The target, a CPXCG motif-containing cysteine-rich protein from unclassified Elusimicrobiota: MKARPRRGAAGAEPKAEDAAQPRAEEWAEVPCPHCGEQFEVLVGADEDGSTRFEDCSVCCRTVSLHVTWDDGELLVEASRV

The starting antibody Fv: VH: QVQLVQSGAEVKKPGSSVKVSCKASGGSISTLIISWVRQAPGQGLEWMGWILPIRGLINYAQKFQGRVIITADESSNTAYMELNSLKSEDTAVYYCAKAIQYERGGKPPIFIFAFDIWGQGTMVTVSS VL: DIVLTQTPLSLPVSLGDQASISCRSSQSLLHSYASKFVHWYLQKPGQSPKLLIYKTSNRFSGVPDRFSGSGSGTDFTLKISRVEAEDLGVYFCSQLDLSLRVTFGAGTKLELK

Structure prediction before any mutation:
Amino acid sequence: MKARPRRGAAGAEPKAEDAAQPRAEEWAEVPCPHCGEQFEVLVGADEDGSTRFEDCSVCCRTVSLHVTWDDGELLVEASRV
Amino acid sequence: QVQLVQSGAEVKKPGSSVKVSCKASGGSISTLIISWVRQAPGQGLEWMGWILPIRGLINYAQKFQGRVIITADESSNTAYMELNSLKSEDTAVYYCAKAIQYERGGKPPIFIFAFDIWGQGTMVTVSS
Amino acid sequence: DIVLTQTPLSLPVSLGDQASISCRSSQSLLHSYASKFVHWYLQKPGQSPKLLIYKTSNRFSGVPDRFSGSGSGTDFTLKISRVEAEDLGVYFCSQLDLSLRVTFGAGTKLELK
Repeated sequence: MKARPRRGAAGAEPKAEDAAQPRAEEWAEVPCPHCGEQFEVLVGADEDGSTRFEDCSVCCRTVSLHVTWDDGELLVEASRV
Repeated sequence: QVQLVQSGAEVKKPGSSVKVSCKASGGSISTLIISWVRQAPGQGLEWMGWILPIRGLINYAQKFQGRVIITADESSNTAYMELNSLKSEDTAVYYCAKAIQYERGGKPPIFIFAFDIWGQGTMVTVSS
Repeated sequence: DIVLTQTPLSLPVSLGDQASISCRSSQSLLHSYASKFVHWYLQKPGQSPKLLIYKTSNRFSGVPDRFSGSGSGTDFTLKISRVEAEDLGVYFCSQLDLSLRVTFGAGTKLELK
């Protein structure tokens, strides 16, 4: 059994193979602005500068997700709606 | 392509209310972010609020909190903006506009809060 | 709320001139990824606003390449490389804040000298 990843899909960190190739999607952990718990979201490169809405997997309240790809770095922020 | 068509001009007395409609075609209103923006004569654009009906999300500009009610009716495919306790300074053209959105198969859509489609505007005149 | 300050408020030009319009945010947009970008609109007399540039630098569909947008942080610029008569009107910038509220700049009127 493998440890639960903290960034990206099934891994906590990109494997060397993943780091060498473009990715369509990447898992990120974000703190919920309502309950403070970390929850995982799957974000894609097509979301740069966009907003979408999800429910926190812990408290079920709706958050807005803001995704930015800045200089090859994925930055994800969850905010209250 | 989505189109937004608004209700006609209105003349109102101070202290009354107005309810402007914004009918969508070419798409379901329930999946759109619809914003309301007003413009007093000779003045700039002033954002009032937005609604995303399918998620029950509504957000109001602080200036209008308590006076504006934004709703949507899926059966008529129409969004509404109601402004209460009208004053002469509420005389303006009222626009509805939709945010850019990208549908993604099997995933929630993404939005950019840039307004790509605008209604034609509704003049509301408040005079005694 | 964030304040967007546009300068100048009035920009007299001759046709063929290069024009540059500034939009300055009261807060750095780099501190919030939700409000990292500005958007630009043109409103011609008697018309609804039309989107020109979204996410600071992306031309919307059908917008001529003489329009370009740039900037980051607090300072954003719209440039028109060669002004044509159809470009006259009022230009507005906008942004989304951390509370998902939209703010517009006061506008810049591009007009003939």

The site is mostly β-strand, edged by the acidic D46, E47 and D48. The heavy chain (VH) gathers around the target's F53 and runs CDR-H3 along S50 to R52, while the light chain (VL) reaches G49, H66, T68, L75 and E77. Binder residues carry a VH or VL label and are numbered sequentially along each chain; unlabelled residues belong to the target.

Every structure and binding effect here is computed, and none has been measured. Each trial starts from the best design so far, the incumbent.

## Trial 1: Three loops

In VH R104->K / VL F37->V / VL L100->I, the arginine starts out paired with E47, the phenylalanine against G49, and the leucine against F53 and H66. The model says the interface stays about as strong, so the starting design remains the incumbent.

VH K104 pairs with D46, VL I100 rests on S64 and H66, and VL V37 only grazes G49. Trading one acidic partner for its neighbour may cost little.

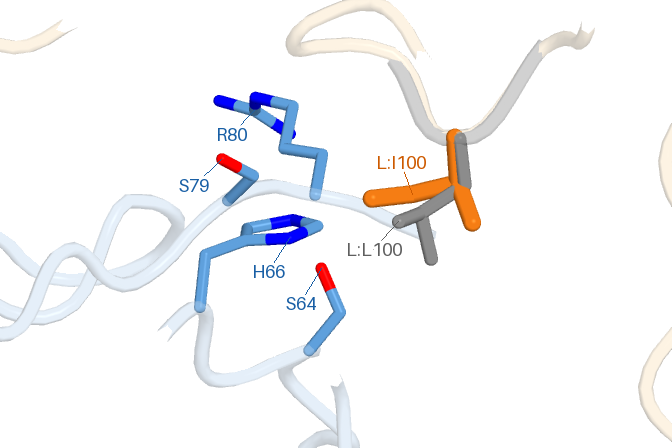
VL L100->I near S64, H66, S79 and R80, with the old binder laid onto the new pose, the old side chain gray, the new one orange and target residues blue. The close-ups each come from a single predicted structure, whose polar contacts are dashed; some don't hold up in repeat predictions, and the text doesn't count them.

## Trial 2: Both CDR3 loops

Next is VH F111->T / VL L96->H / VL L100->Y. VH F111 lies against F53 and shares a backbone hydrogen bond with T51, VL L96 brushes T51, and VL L100 touches F53 and H66. Engineered into the incumbent, these swaps sharply loosen predicted binding.

VH T111 keeps the backbone bond, and VL Y100 hydrogen-bonds to S64, but both let go of F53, as does VH I33. VL H96 has no steady partner. Uncovering the F53 ring is a plausible cause.

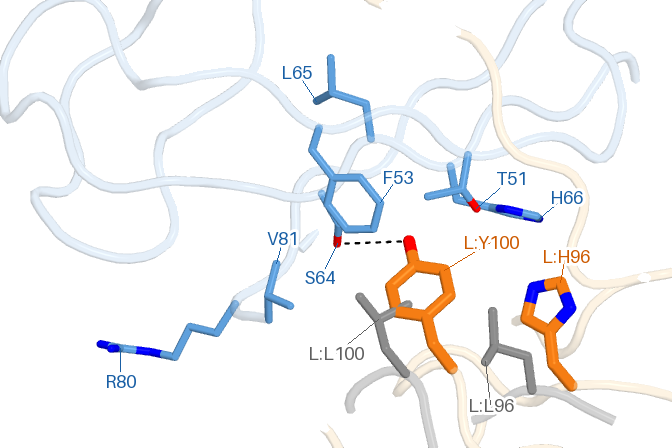
VL L100->Y / VL L96->H, with T51, F53, S64 and H66 among the target residues drawn.

## Trial 3: CDR-H3 and CDR-L1

VH P108->S / VL Y33->F / VL V38->L changes a proline that skims R52 and F53, a tyrosine lying on T68, L75 and E77, and a valine with no steady contact. This binder is predicted to bind more strongly and becomes the incumbent.

VL F33 keeps the tyrosine's partners and adds H66. Nearby, VL F37 also reaches H66, and VL K36 settles against D48 and G49. Since VH S108 hardly touches the target and VL L38 makes no steady contact, a better-seated CDR-L1 is a reasonable guess, though no swap is isolated.

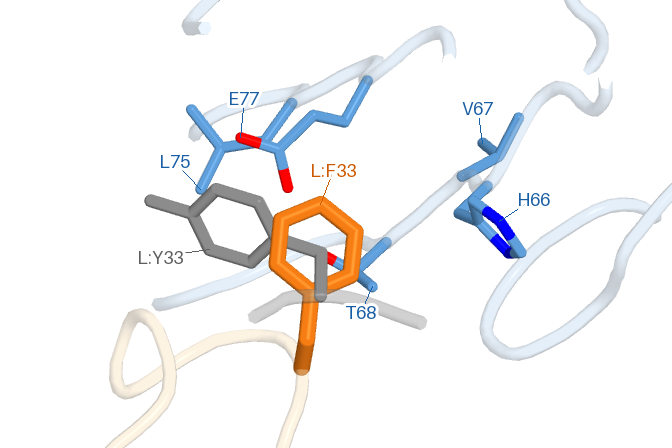
VL Y33->F beside H66, V67, T68, L75 and E77.

## Trial 4: CDR-H2 and both CDR3 loops

In VH L57->N / VH R104->S / VL L100->F, the heavy-chain leucine covers F53, T62 and V81, the arginine pairs with E47, and the light-chain leucine touches F53, S64, H66 and V81. The computed verdict on binding: much worse.

VH N57 hydrogen-bonds to S64 but leaves T62 and V81, and VH S104 trades its salt bridge for a hydrogen bond to D46. VL F100 touches a broad patch, while VL L98 loses its backbone bond to S79. The ring may be crowding its own loop.

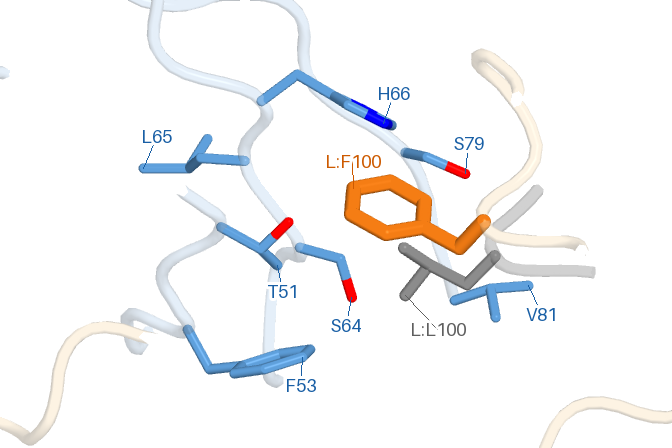
VL L100->F among T51, F53, S64, L65, H66, S79 and V81.

## Trial 5: VL position 100

VL L100->D puts a short acid in place of the leucine touching F53, S64, H66 and V81. For this binder, the swap is predicted to help binding, and it is carried forward.

VL D100 hydrogen-bonds to both S64 and H66. Elsewhere, VH S108 gains a hydrogen bond to E54. As the only swap, the aspartate earns the credit: a serine and a histidine can both donate hydrogen bonds, so a compact acceptor probably suits them better than a hydrocarbon.

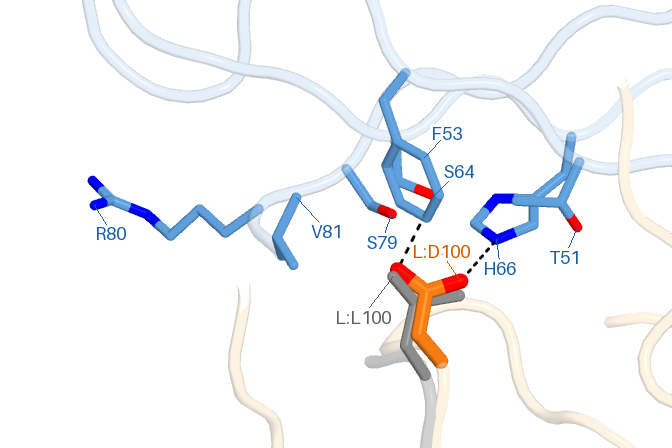
VL L100->D, with surrounding target residues including F53, S64, H66 and V81.

## Trial 6: An arginine, a phenylalanine and a serine

VH R55->F / VH F113->L / VL S99->L replaces an arginine that lies on F53 and pairs with D55, a ring resting on T51, and a serine grazing R80. The model says the interface weakens greatly.

VH F55 finds no steady partner, VH L113 scarcely reaches T51, and VL L99 still only grazes R80. Arginine can cover a ring and offer a charge at once, and losing both roles likely adds to the loss at T51.

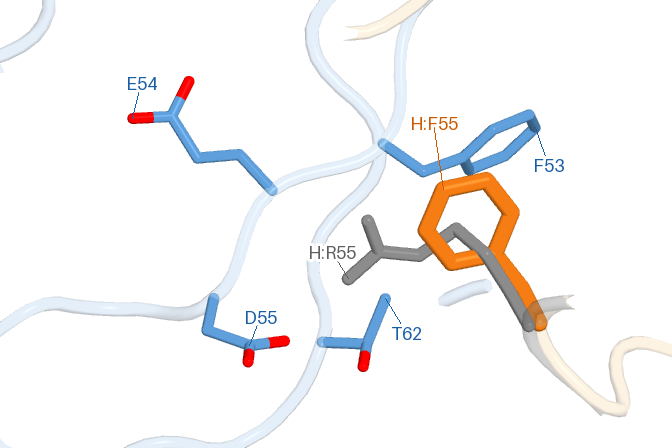
VH R55->F near F53, E54, D55 and T62.

## Trial 7: Around F53 and E54

In VH L52->K / VH S108->A / VH F111->W, the leucine and phenylalanine both press on F53, the latter also bonding to the T51 backbone, and the serine bonds to E54. Built into the incumbent, the trio loosens predicted binding drastically.

No reliable pose emerges, so there are no new contacts to interpret. A charge and a larger ring beside F53 could both be disruptive, but that is conjecture.

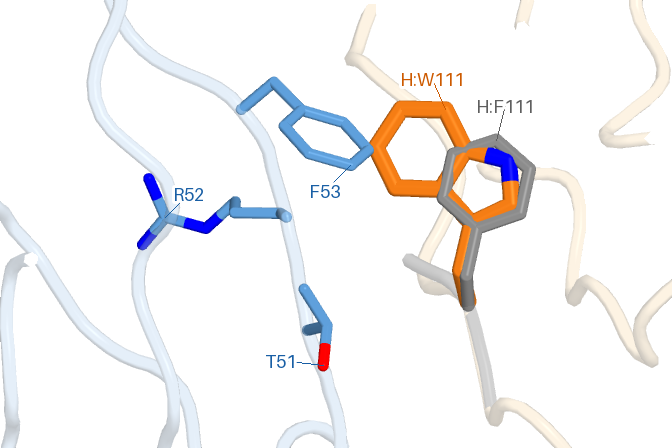
VH F111->W beside T51, R52 and F53, with the variant laid onto the earlier design's pose.

## Trial 8: VL position 31

VL H31->D changes a CDR-L1 histidine with no steady target contact. This binder is expected to bind about as strongly as the incumbent, which stays.

The aspartate finds no partner either, so its charge probably has little to act on.

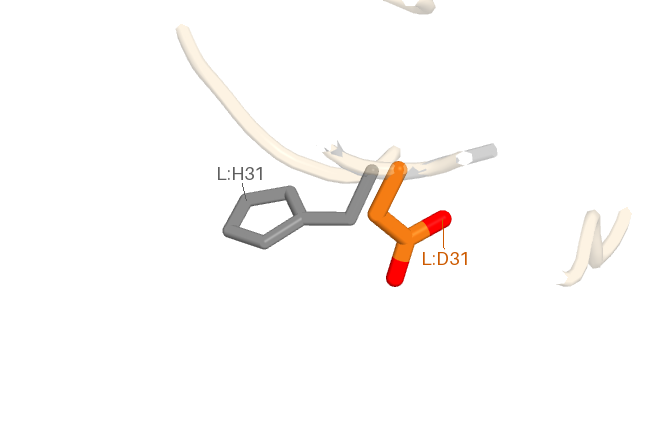
VL H31->D, with no target residue close enough to draw.

## Trial 9: A serine and two leucines

In VH S108->I / VL L96->Y / VL L98->V, the serine bonds to E54 and VL L96 skims T51 and H66. VL L98 lies on H66 and E77, with a backbone bond to S79. The predicted verdict on binding: worse.

VL V98 keeps those contacts and adds a backbone bond to H66. VL Y96 also meets H66, while VL F33 loses it. VH I108 cannot bond to E54, and VH I110 leaves S50. The new contacts may not repay those displaced.

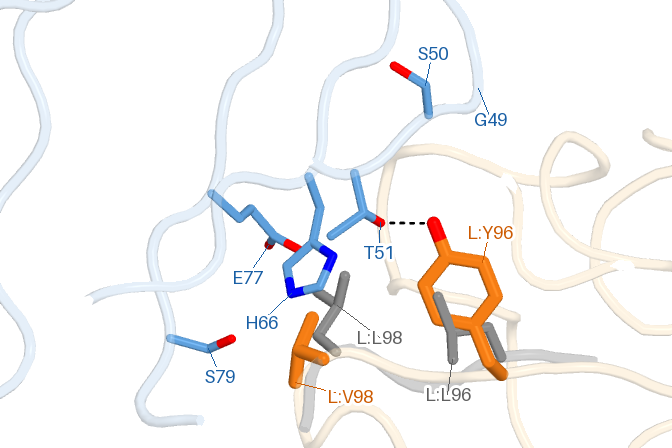
VL L98->V / VL L96->Y near G49, S50, T51, H66, E77 and S79.

## Trial 10: Near T51

VH P109->F / VH F113->I / VL D100->E alters a proline brushing T51 and R52, the ring on T51, and the aspartate bonded to S64 and H66. For this binder, the combination hinders modelled binding.

VL E100 keeps both hydrogen bonds, but VH F109 only skims R52, and the bond from VH S108 to E54 disappears. VH I113 falls nearly out of reach of T51, as leucine did. That repetition suggests the ring matters, although the longer acid could contribute too.

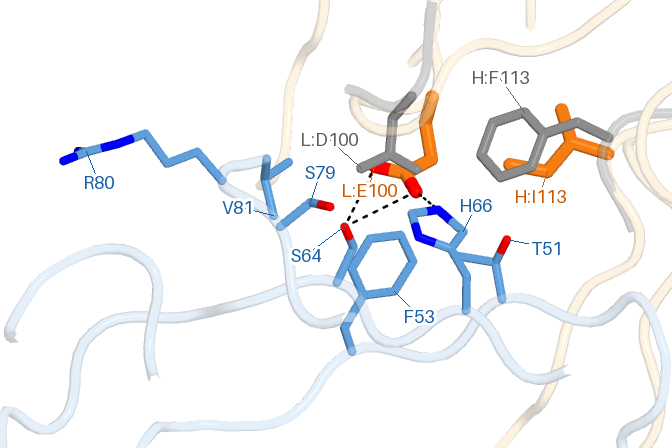
VL D100->E / VH F113->I, with target residues including T51, F53, S64 and H66.

## Trial 11: The target's C-terminus

In VH N59->Y / VL L98->Y / VL S99->D, the asparagine grazes V81, the leucine lies on H66 and E77 while bonding to S79, and the serine grazes R80. The model says the interface weakens.

VH Y59 gains V81 as VH W50 loses it. VL Y98 keeps the backbone bond but leaves H66 and E77, and VL D99 forms no salt bridge with R80. The lost leucine packing seems to go uncompensated.

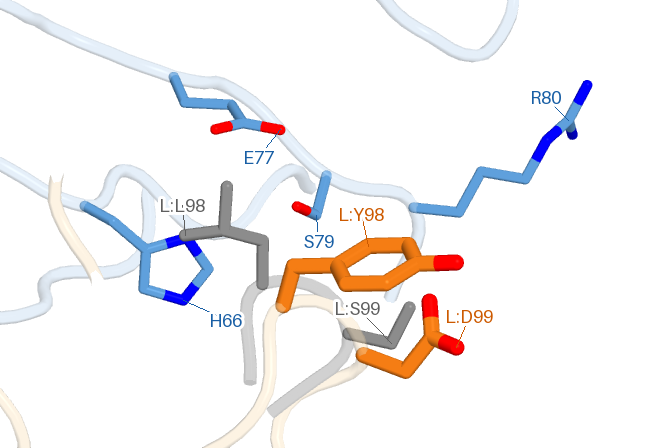
VL L98->Y / VL S99->D near H66, E77, S79 and R80.

## Trial 12: CDR-H2 and CDR-L3

VH L57->Y / VH N59->F / VL L96->D replaces the leucine on F53, T62 and V81, the asparagine skimming V81, and the leucine skimming T51 and H66. Engineered into the incumbent, they loosen predicted binding severely.

VH Y57 keeps its partners and adds a hydrogen bond to T62, and VH F59 meets V81. However, VH W50 loses V81, VH R55 loses F53, and VL D96 has no steady contact. The new rings may displace their neighbours, though the contacts only partly explain so large a drop.

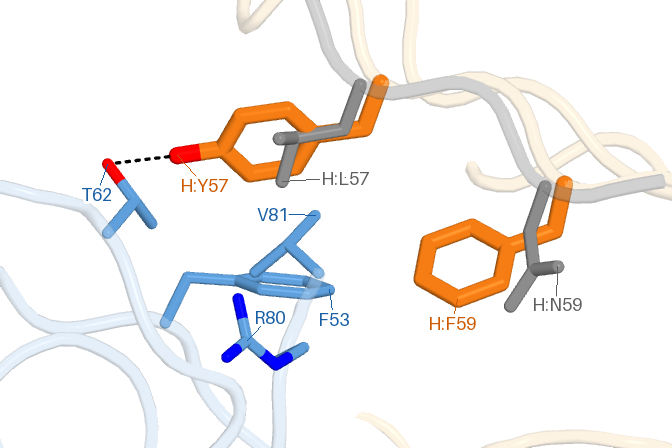
VH L57->Y / VH N59->F beside F53, T62, R80 and V81.

## Trial 13: VH 57, VL 98 and VL 100

In VH L57->T / VL L98->Y / VL D100->P, the first leucine covers F53, T62 and V81, the second touches H66, E77 and S79, and the aspartate bonds to S64 and H66. This binder is predicted to bind more weakly than the incumbent.

VH T57 no longer reaches F53, and VL Y98 again leaves H66. VL P100 touches S64 and H66 without hydrogen-bonding to them. Any of these losses could contribute.

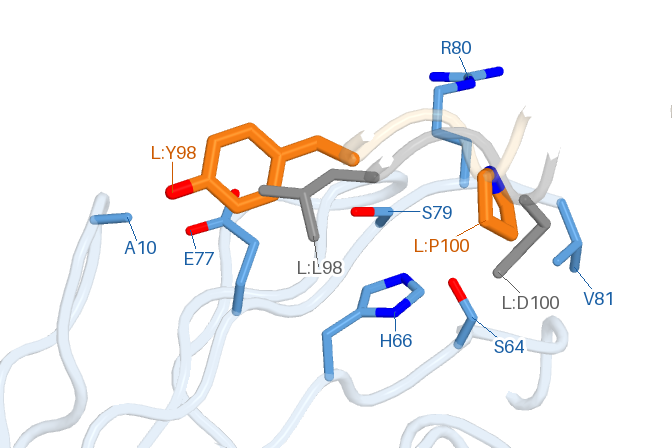
VL D100->P / VL L98->Y, with target residues including S64, H66, E77 and S79.

## Trial 14: CDR-H1 and CDR-H3

VH T31->K / VH Q101->D / VH Y102->K puts charges at three positions with no steady target contact. The computed verdict on binding: improved, making this the new incumbent.

VH K102 just brushes D46, and the other two still have no steady partner, so direct contacts do not explain the gain. Extra positive charge near an acidic target might help, as might a change in loop shape.

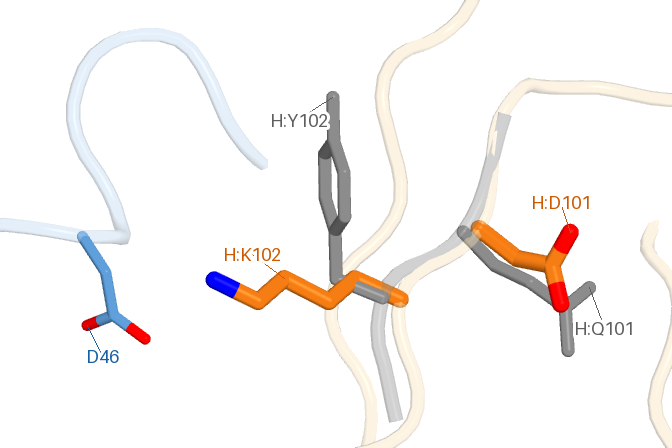
VH Y102->K / VH Q101->D, with the target's D46.

## Trial 15: VL position 58

VL N58->E changes a CDR-L2 asparagine that has no steady hold on the target. For this binder, the swap is predicted to be roughly neutral, and it is not kept.

The glutamate makes no steady contact either, and is probably too remote to matter.

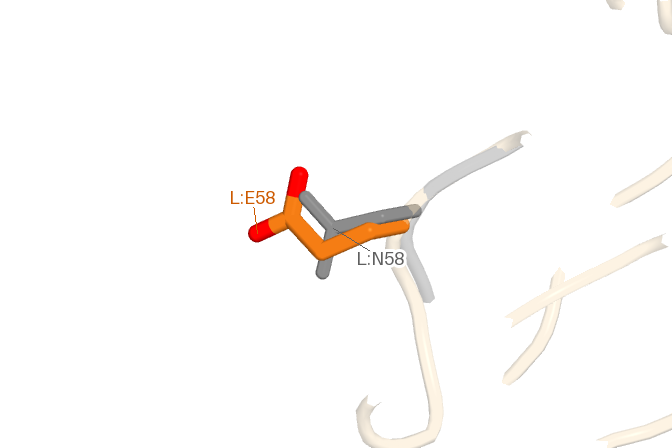
VL N58->E, with no target residue near enough to be shown.

## Trial 16: VL position 37

VL F37->T removes a ring lying against G49, H66 and T68. The model says the interface is about as strong as before, and the incumbent stands.

VL T37 has no steady contact, while VL S32 picks up D70. Together with the valine in trial 1, this suggests the ring contributes little despite what it touches.

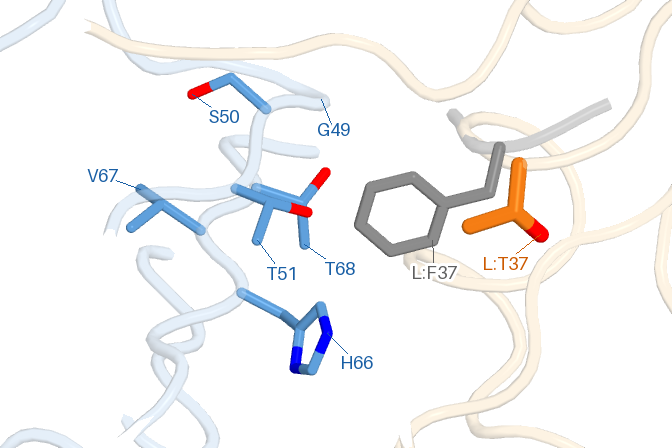
VL F37->T near G49, S50, T51, H66, V67 and T68.

## What this target wants

The overall best design comes from trial 14: VH: QVQLVQSGAEVKKPGSSVKVSCKASGGSISKLIISWVRQAPGQGLEWMGWILPIRGLINYAQKFQGRVIITADESSNTAYMELNSLKSEDTAVYYCAKAIDKERGGKSPIFIFAFDIWGQGTMVTVSS VL: DIVLTQTPLSLPVSLGDQASISCRSSQSLLHSFASKFLHWYLQKPGQSPKLLIYKTSNRFSGVPDRFSGSGSGTDFTLKISRVEAEDLGVYFCSQLDLSDRVTFGAGTKLELK

It carries VH T31->K / Q101->D / Y102->K / P108->S and VL Y33->F / V38->L / L100->D. Its modelled interface is confident, and it is predicted to bind far better than the start.

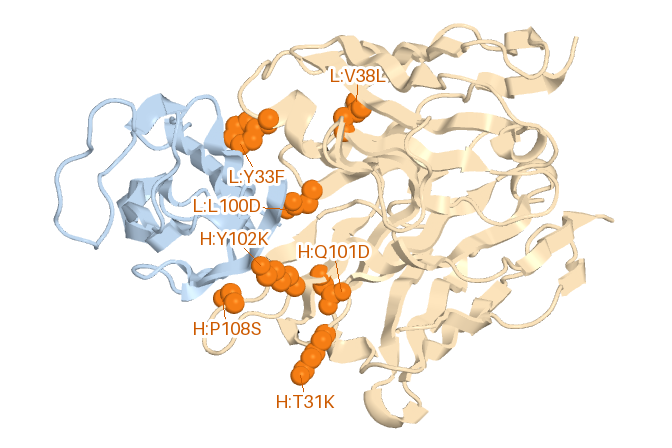
The final complex, with the target pale blue, the binder pale orange and side chains that differ from the start as orange spheres.

The predictions favor a snug, mostly hydrophobic collar around F53, formed by VH I33, W50, L52, L57 and F111, with VH R55 also pairing with D55. Along the neighbouring strand residues, they favor the backbone bond from VH F111 to T51, a ring at VH 113, and a serine at VH 108 for E54. Basic side chains at VH 104 and 107 complement D46, E47 and E25. Most of this evidence comes from combined swaps or retained contacts.

The clearest single preference is aspartate at VL 100, bonding to S64 and H66. Around it, the predictions favor phenylalanine at VL 33 and leucine at VL 98, while VL 31, 37 and 58 tolerate the swaps tried.

The changes to avoid, each seen only alongside others, are stripping cover from F53, adding rings at VH 57, VH 59, VL 98 or VL 100, and replacing VL L96. Touching more of this target does not by itself improve predicted binding, especially when existing contacts are lost in exchange.